# Fitting an antibody Fv to a charged helical surface

A helical surface that mixes acids, bases and exposed tyrosines poses an awkward problem: a binder must cover the rings while finding partners for the charges it buries. Here that surface belonged to a DUF1601 domain-containing protein from Coxiella burnetii. All structures and binding effects below were computed, so they are plausible estimates rather than measurements.

Target sequence, possibly a single domain: MGFNIFLIPIQCAIAKNVERLNPQGIANTLWTLATMNVRRRELEVQGLSDRLLDAVYYNAEQFNSQDIANTLWALAAMGMRWRELEEQGLSDRLLPRLKFF

Starting Fv: VH: EVQLVQSGAEVKKPGESLKISCKASGYTFTGFRIGWVRQMPGKGLEWMGIITIRNSDTRYSPSFQGQVTISADKSISTAYLQWSSLKASDTAMYYCARARPFSYALAYWGQGTLVTVSS VL: DIQMTQSPSSLSASVGDRVTITCQASQDVFIYLNWYQQKPGKAPKLLIYDADDLQTGVPSRFSGSGSGTDFTLTISSLQPEDIATYYCQQSNPTSPSTFGQGTKVEIK

Backbone model:
């Protein structure tokens, strides 16, 4: 099955600490999950995707270009499509910051 | 200082409509969720629903789906709970509460609005 | 719909006693379990969020533990001001939230 018992402590630590992360911390967390091959379904079952996407949404104005790139790469690597980012309002928060780079 | 100030007590008859308010201050209104909780006299807490202010996404308890409407007006930092047709069983204290960041845990509570529905 | 069952429904203890209240969820709620205190005539107050994180301003004698379906609120040394009704709440983002039925705590 896709469930990894090693990931439960990491998911717990992320859930408890996401509100204290700065933009780089948010981007690095998503990047790490993607490189550990954590699938979107696993995050959704634990409700963690909701909390992480909130963190991106509310911190987007403070993301630098590297934070945006790392976040978008990680979300794509975990299987999120652009249409889903639009439905969450994330594209509207992130796209204006990309326009003039 | 985070504050949620609710509208005053209401005395209503069955079948009447009602909209009660929850005025928020001391924080960025669009940054958090607002939940509504019912407490009937002498009873426990009942979760009614929650609104994500930034996008107006609203989630209801199955017991309240179709029975009430939760909404907000961002221009005046106010959340609302409304009934189109009150029942006597709607007699209760109603609390609004603001969630923690990125969360559904209810951290800051209004003072409550007592709604009395009787013939 | 996730049912939350608290135990006991009420308890009576002496000042200084260790008090434990349990909350059982009908489905796995991960860490999304919160505890509230409500004194008569007052709005509820958040004590513990995410199973074991202490809300700002809450005395350290309060603690939470558990994950999944079984959760515990502990008051390490009961004080007179802790007379209240305590509620658990599951707040899993994937489902509508629910409260437990409450536990009334009294001093002997």
């Amino acid at each position: 099955m896709g469930f990894n018992i090693f990931l439960i402590p990491i998911q717990c630590a992320i859930a408890k600490n996401v509100e204290r992360l700065n933009p780089q911390g948010i981007a690095n967390t998503l990047w790490t999950l993607a490189t550990m091959n954590v699938r979107r379904r696993e995050l959704e079952v634990q409700g963690l995707s909701d909390r992480l996407l909130d963190a991106v949404y509310y911190n987007a104005e403070q993301f630098n270009s590297q934070d945006i790139a790392n976040t978008l790469w990680a979300l794509a690597a975990m299987g999120m499509r652009w249409r889903e980012l639009e439905e969450q309002g994330l594209s509207d928060r992130l796209l204006p910051r990309l326009k003039f780079f | 200082e985070v504050q949620l100030v609710q509208s005053g007590a209401e005395v209503k008859k069955p079948g009447e409509s009602l909209k009660i308010s929850c005025k928020a201050s001391g924080y960025t209104f669009t940054g958090f969720r607002i939940g509504w909780v019912r407490q009937m006299p002498g009873k426990g807490l009942e979760w009614m629903g929650i609104i994500t202010i930034r996008n107006s996404d609203t989630r209801y308890s199955p017991s309240f789906q179709g029975q009430v409407t939760i909404s907000a007006d961002k221009s005046i930092s106010t959340a609302y709970l409304q009934w189109s047709s009150l029942k006597a069983s709607d007699t209760a204290m109603y609390y609004c509460a603001r969630a923690r960041p990125f969360s559904y845990a209810l951290a800051y509570w209004g003072q409550g609005t007592l709604v009395t529905v009787s013939s | 719909d996730i049912q939350m069952t608290q135990s006991p429904s009420s308890l009576s203890a002496s000042v200084g006693d260790r008090v434990t209240i349990t909350c059982q969820a009908s489905q796995d709620v991960f860490i999304y379990l919160n505890w509230y205190q409500q004194k008569p005539g007052k709005a509820p107050k958040l004590l513990i969020y995410d199973a074991d994180d202490l809300q700002t301003g809450v005395p350290s004698r309060f603690s939470g533990s558990g994950s999944g379906t079984d959760f515990t609120l502990t008051i390490s040394s009961l004080q007179p001001e802790d007379i209240a009704t305590y509620y658990c709440q599951q707040s899993n983002p994937t489902s509508p939230s629910t409260f437990g039925q409450g536990t009334k705590v009294e001093i002997k």

Numbering is sequential along each chain. Binder residues carry VH or VL, and unprefixed residues are the target's. At the start, VH arginines paired with E19, D50 and D54, VL aspartates paired with K16 and R51, and VH F102 lay against V18, E19, D54, A55 and Y58.

## 1. VH F102R, VL P93Q

Predicted engagement of the target waned with VH F102R and VL P93Q. The arginine kept most of the phenylalanine's neighbours but lost Y58, while the glutamine retained G47 and let go of target D50. Either loss could have mattered, and a new salt bridge from VH R59 to target D50 did not compensate.

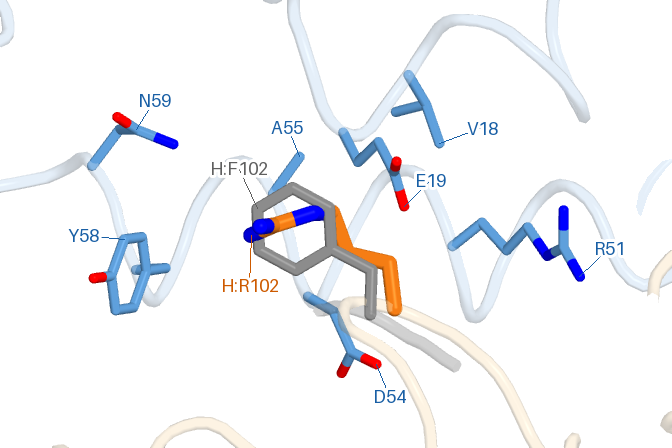
VH F102R near V18, E19 and Y58, with the old side chain gray, the new one orange and target residues blue. These views use one predicted model apiece and draw its polar contacts as dashes; the text counts only contacts that most of the models share.

## 2. VH R100G, VH F102L

In this binder, VH R100G with VH F102L reduced modelled binding. Glycine gave up the salt bridge to E19, and leucine lacked the old contact with Y58 and the backbone hydrogen bond to R51. Charge pairing and packing probably both suffered.

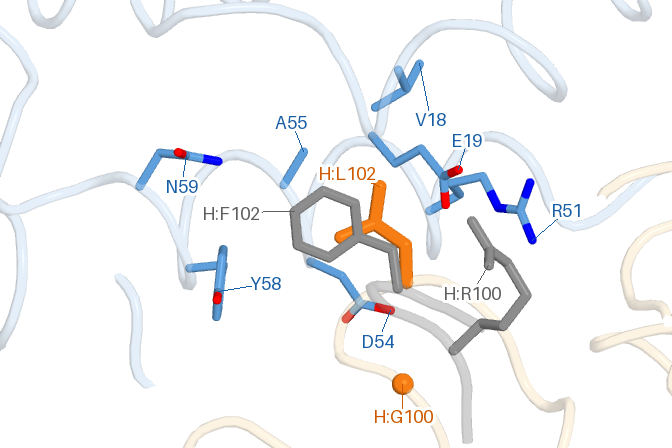
VH F102L and VH R100G beside E19, R51 and Y58.

## 3. VH R54K, VH Y104R, VL D52E

What VH R54K, VH Y104R and VL D52E did to predicted binding was reduce it sharply. Previously, VH R54 had engaged D54, Y57, Y58 and Q88, VH Y104 had hydrogen-bonded to target D50, and VL D52 had paired with K16. The variant could not be placed reliably, so no new contacts explained the drop.

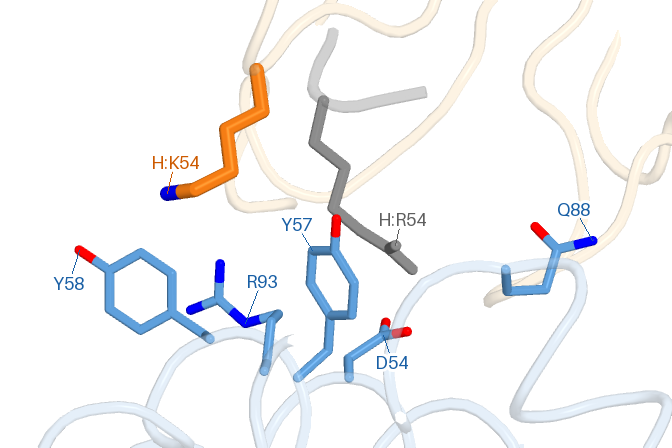
VH R54K with D54, Y57, Y58 and Q88.

## 4. VH R54E, VH P101K, VH Y104M

Computed engagement weakened with VH R54E, VH P101K and VH Y104M. The glutamate paired with R93 in place of D54, the lysine rested against E19, and the methionine lost the tyrosine's hold on target D50. Putting an acid near D54 was a plausible cost, though it was not isolated.

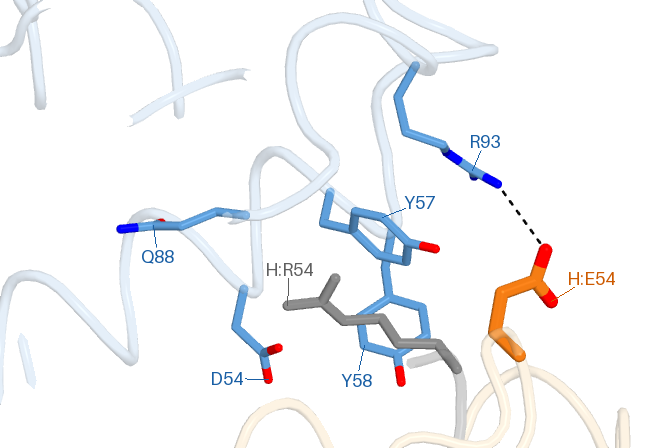
VH R54E near D54, Y57 and R93.

## 5. VH F102Y, VH Y104N, VL Y49F

Together, VH F102Y, VH Y104N and VL Y49F lowered expected binding. VH Y102 preserved the ring's packing and added a hydrogen bond to N59, but VH N104 had no lasting contact with target D50. Framework position VL 49 stayed peripheral. Either the lost contact or the price of burying a hydroxyl might have outweighed the new bond.

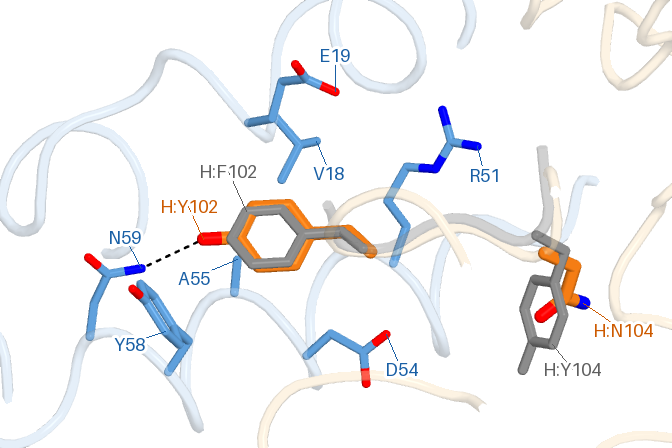
VH F102Y and VH Y104N with R51, Y58 and N59.

## 6. VH P101I, VL P93V

The effect of VH P101I with VL P93V was to improve predicted binding. In CDR-H3, proline had only grazed E19, whereas isoleucine packed against E19 and Y58, and VH F32 also reached Y58. The valine kept G47 but lost target D50. Better coverage of Y58 seemed the likelier cause, and both mutations entered the incumbent.

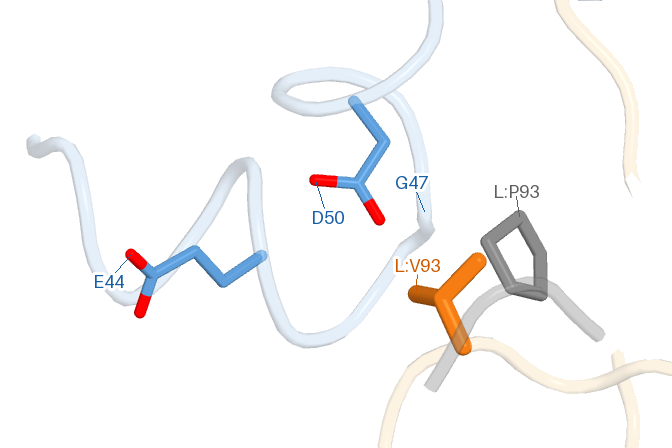
VL P93V beside target E44, G47 and D50.

## 7. VH G31F, VH A99S

Modelled engagement intensified with VH G31F and VH A99S. Where the CDR-H1 glycine had scarcely reached Y58, phenylalanine lay against Y57, Y58 and R93, and neighbouring VH T30 gained a hydrogen bond to Y57. Like the alanine before it, the serine made no stable contact. An aromatic ring suits tyrosine and arginine neighbours, which probably explained the gain. Both mutations were carried forward.

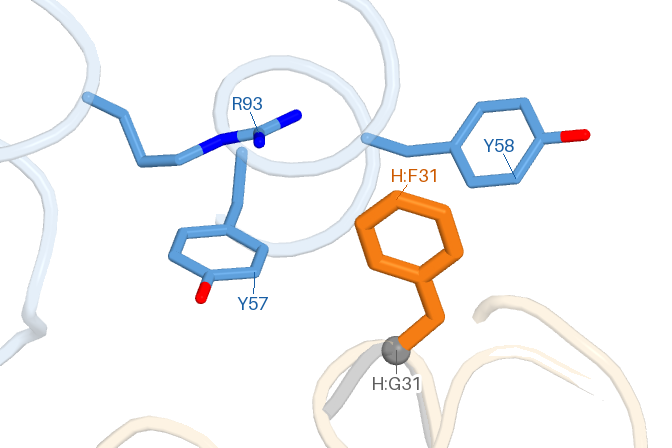
VH G31F among Y57, Y58 and R93.

## 8. VH T28D, VH S103Q, VH Y104H

In this background, VH T28D, VH S103Q and VH Y104H did not appreciably alter predicted binding. The glutamine settled against R51, the histidine lost the hydrogen bond to target D50, and VH position 28 remained out of contact. Gain and loss may have cancelled, or neither mattered much. The incumbent stayed.

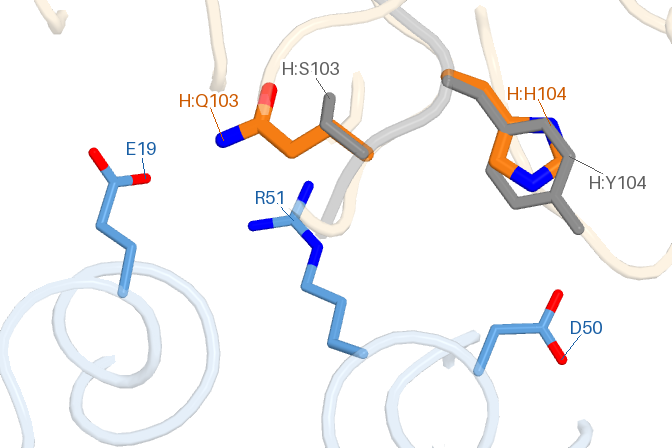
VH S103Q and VH Y104H near target E19, D50 and R51.

## 9. VH T30Y, VH F102E

Relative to the incumbent, VH T30Y with VH F102E reduced computed binding. The tyrosine still touched Y57 but without threonine's hydrogen bond. The glutamate lost V18, Y58 and the backbone bond to R51, and sat against E19 and D54, where like charges presumably repelled.

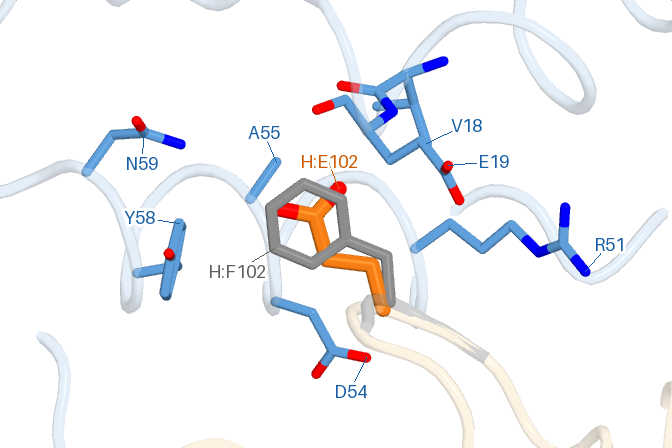
VH F102E among V18, E19, D54 and Y58.

## 10. VH R33Q, VL Y49F

Predicted engagement fell steeply with VH R33Q and VL Y49F. Neutral glutamine only brushed D54, where arginine had formed a salt bridge, and VH Y104 stopped packing against target D50. Because VL Y49 had hardly met the target, the missing charge was the stronger suspect.

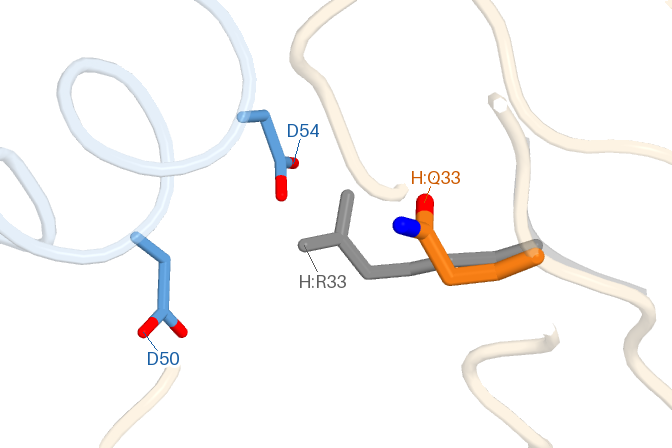
VH R33Q beside target D50 and D54.

## 11. VH F31L, VL D50F

In this Fv, VH F31L with VL D50F greatly reduced modelled binding. Leucine kept Y57 and Y58 but missed R93, and VH T30 came away from Y57. VL F50 packed against A15 and K16 but could not replace the salt bridge to R51. Leaving that arginine without its acid may have compounded the CDR-H1 losses.

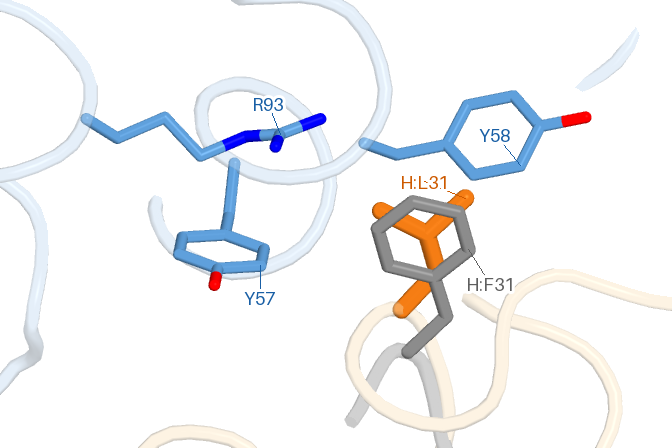
VH F31L with Y57, Y58 and R93.

## 12. VH T30S, VH I101V

What VH T30S and VH I101V did to expected binding was essentially nothing. Serine preserved the hydrogen bond and packing with Y57, and valine still met E19 and Y58. Each position apparently could spare a carbon. The incumbent was retained.

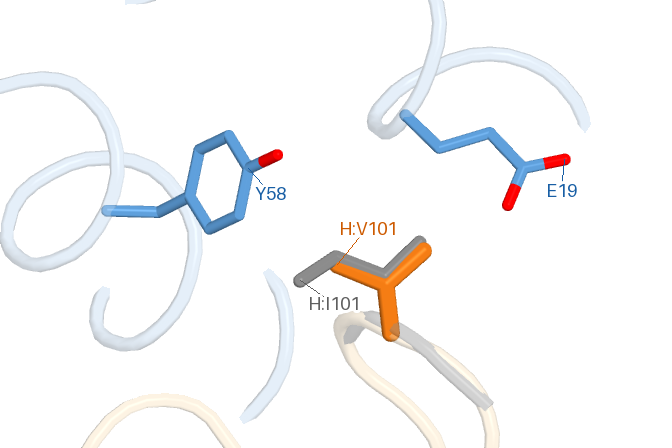
VH I101V beside E19 and Y58.

## 13. VH S103Q, VL S91G, VL N92P

Computed engagement strengthened with VH S103Q, VL S91G and VL N92P, and all were kept. Glutamine again packed against R51, which serine had only skimmed. Neither new CDR-L3 residue held the target, but VL Y32 gained contact with A15 and a hydrogen bond to the G47 backbone. Since the glutamine had also appeared in the neutral design 8, an indirect effect of CDR-L3 shape, or keeping VH Y104, may have contributed.

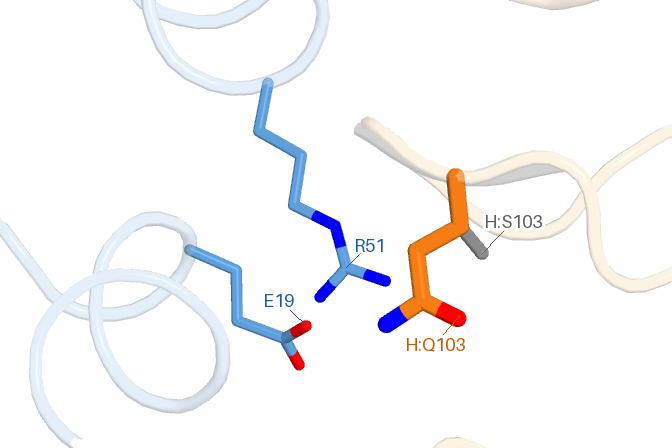
VH S103Q near E19 and R51.

## 14. VH R54L, VH Q103Y

In the new incumbent, VH R54L with VH Q103Y cut predicted binding severely. Leucine touched Y57, Q88 and G89 but forfeited the salt bridge to D54 and the hydrogen bonds to Q88, which VH N55 also released. The tyrosine remained against R51, so the damage more likely arose in CDR-H2.

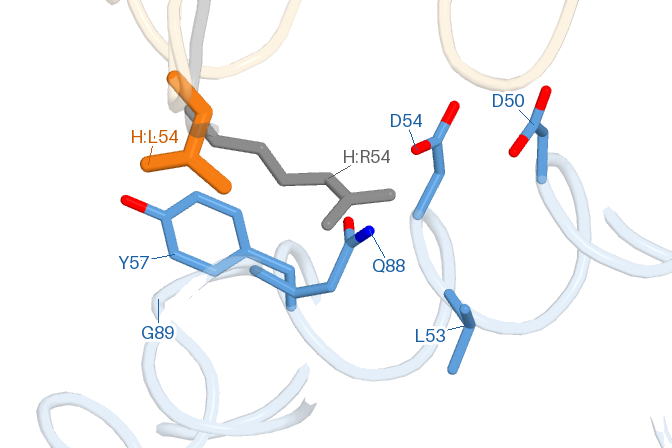
VH R54L with D54, Y57, Q88 and G89.

## 15. VL D50N, VL D52G

What VL D50N and VL D52G did to modelled binding was reduce it drastically. Their salt bridges to R51 and K16 vanished, and the Fv adopted a different pose, with VL N50 hydrogen-bonded to D54 and Y58. This suggested that the CDR-L2 acids helped set the binder's orientation.

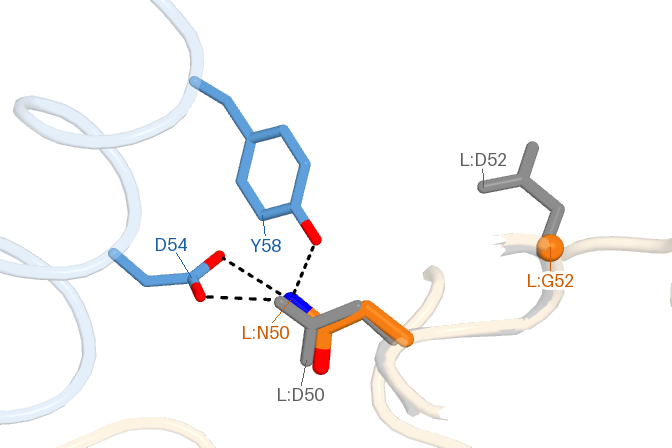
VL D50N and VL D52G near D54 and Y58, with the old binder laid onto the new pose.

## The final design and what the target wants

Design 13 was the best overall, with predicted binding far better than at the start. It carried VH G31F, VH A99S, VH P101I, VH S103Q, VL S91G, VL N92P and VL P93V, and its interface was modelled with confidence.

Final Fv: VH: EVQLVQSGAEVKKPGESLKISCKASGYTFTFFRIGWVRQMPGKGLEWMGIITIRNSDTRYSPSFQGQVTISADKSISTAYLQWSSLKASDTAMYYCARSRIFQYALAYWGQGTLVTVSS VL: DIQMTQSPSSLSASVGDRVTITCQASQDVFIYLNWYQQKPGKAPKLLIYDADDLQTGVPSRFSGSGSGTDFTLTISSLQPEDIATYYCQQGPVTSPSTFGQGTKVEIK

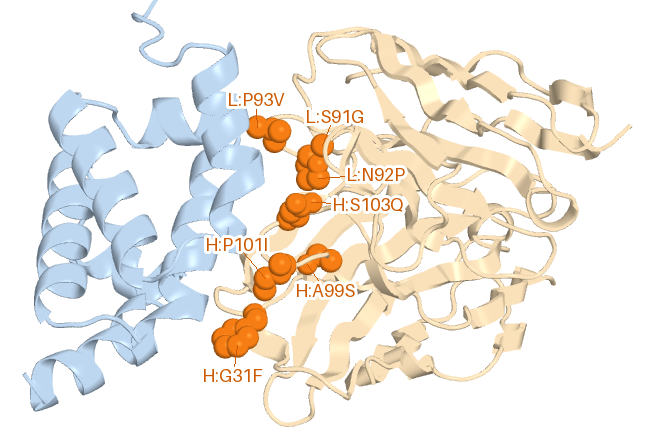
The final complex, with the target pale blue, the binder pale orange and side chains changed from the start as orange spheres.

The predictions favored matched charges: arginines at VH 33 and VH 54 for D54, an arginine at VH 100 for E19, and aspartates at VL 50 and VL 52 for R51 and K16. They also favored hydrophobic cover around Y57 and Y58, from phenylalanines at VH 31 and VH 102 and isoleucine or valine at VH 101. A small hydroxyl side chain suited VH 30, while glutamine at VH 103 and tyrosine at VH 104 fitted R51 and target D50, on weaker evidence.

Because mutations always came in groups, these assignments remained inferences. The predictions argued against removing or reversing the paired charges, trading them for hydrophobic contact, or putting a charged side chain at VH 102. They favored adding packing while leaving the salt bridges intact.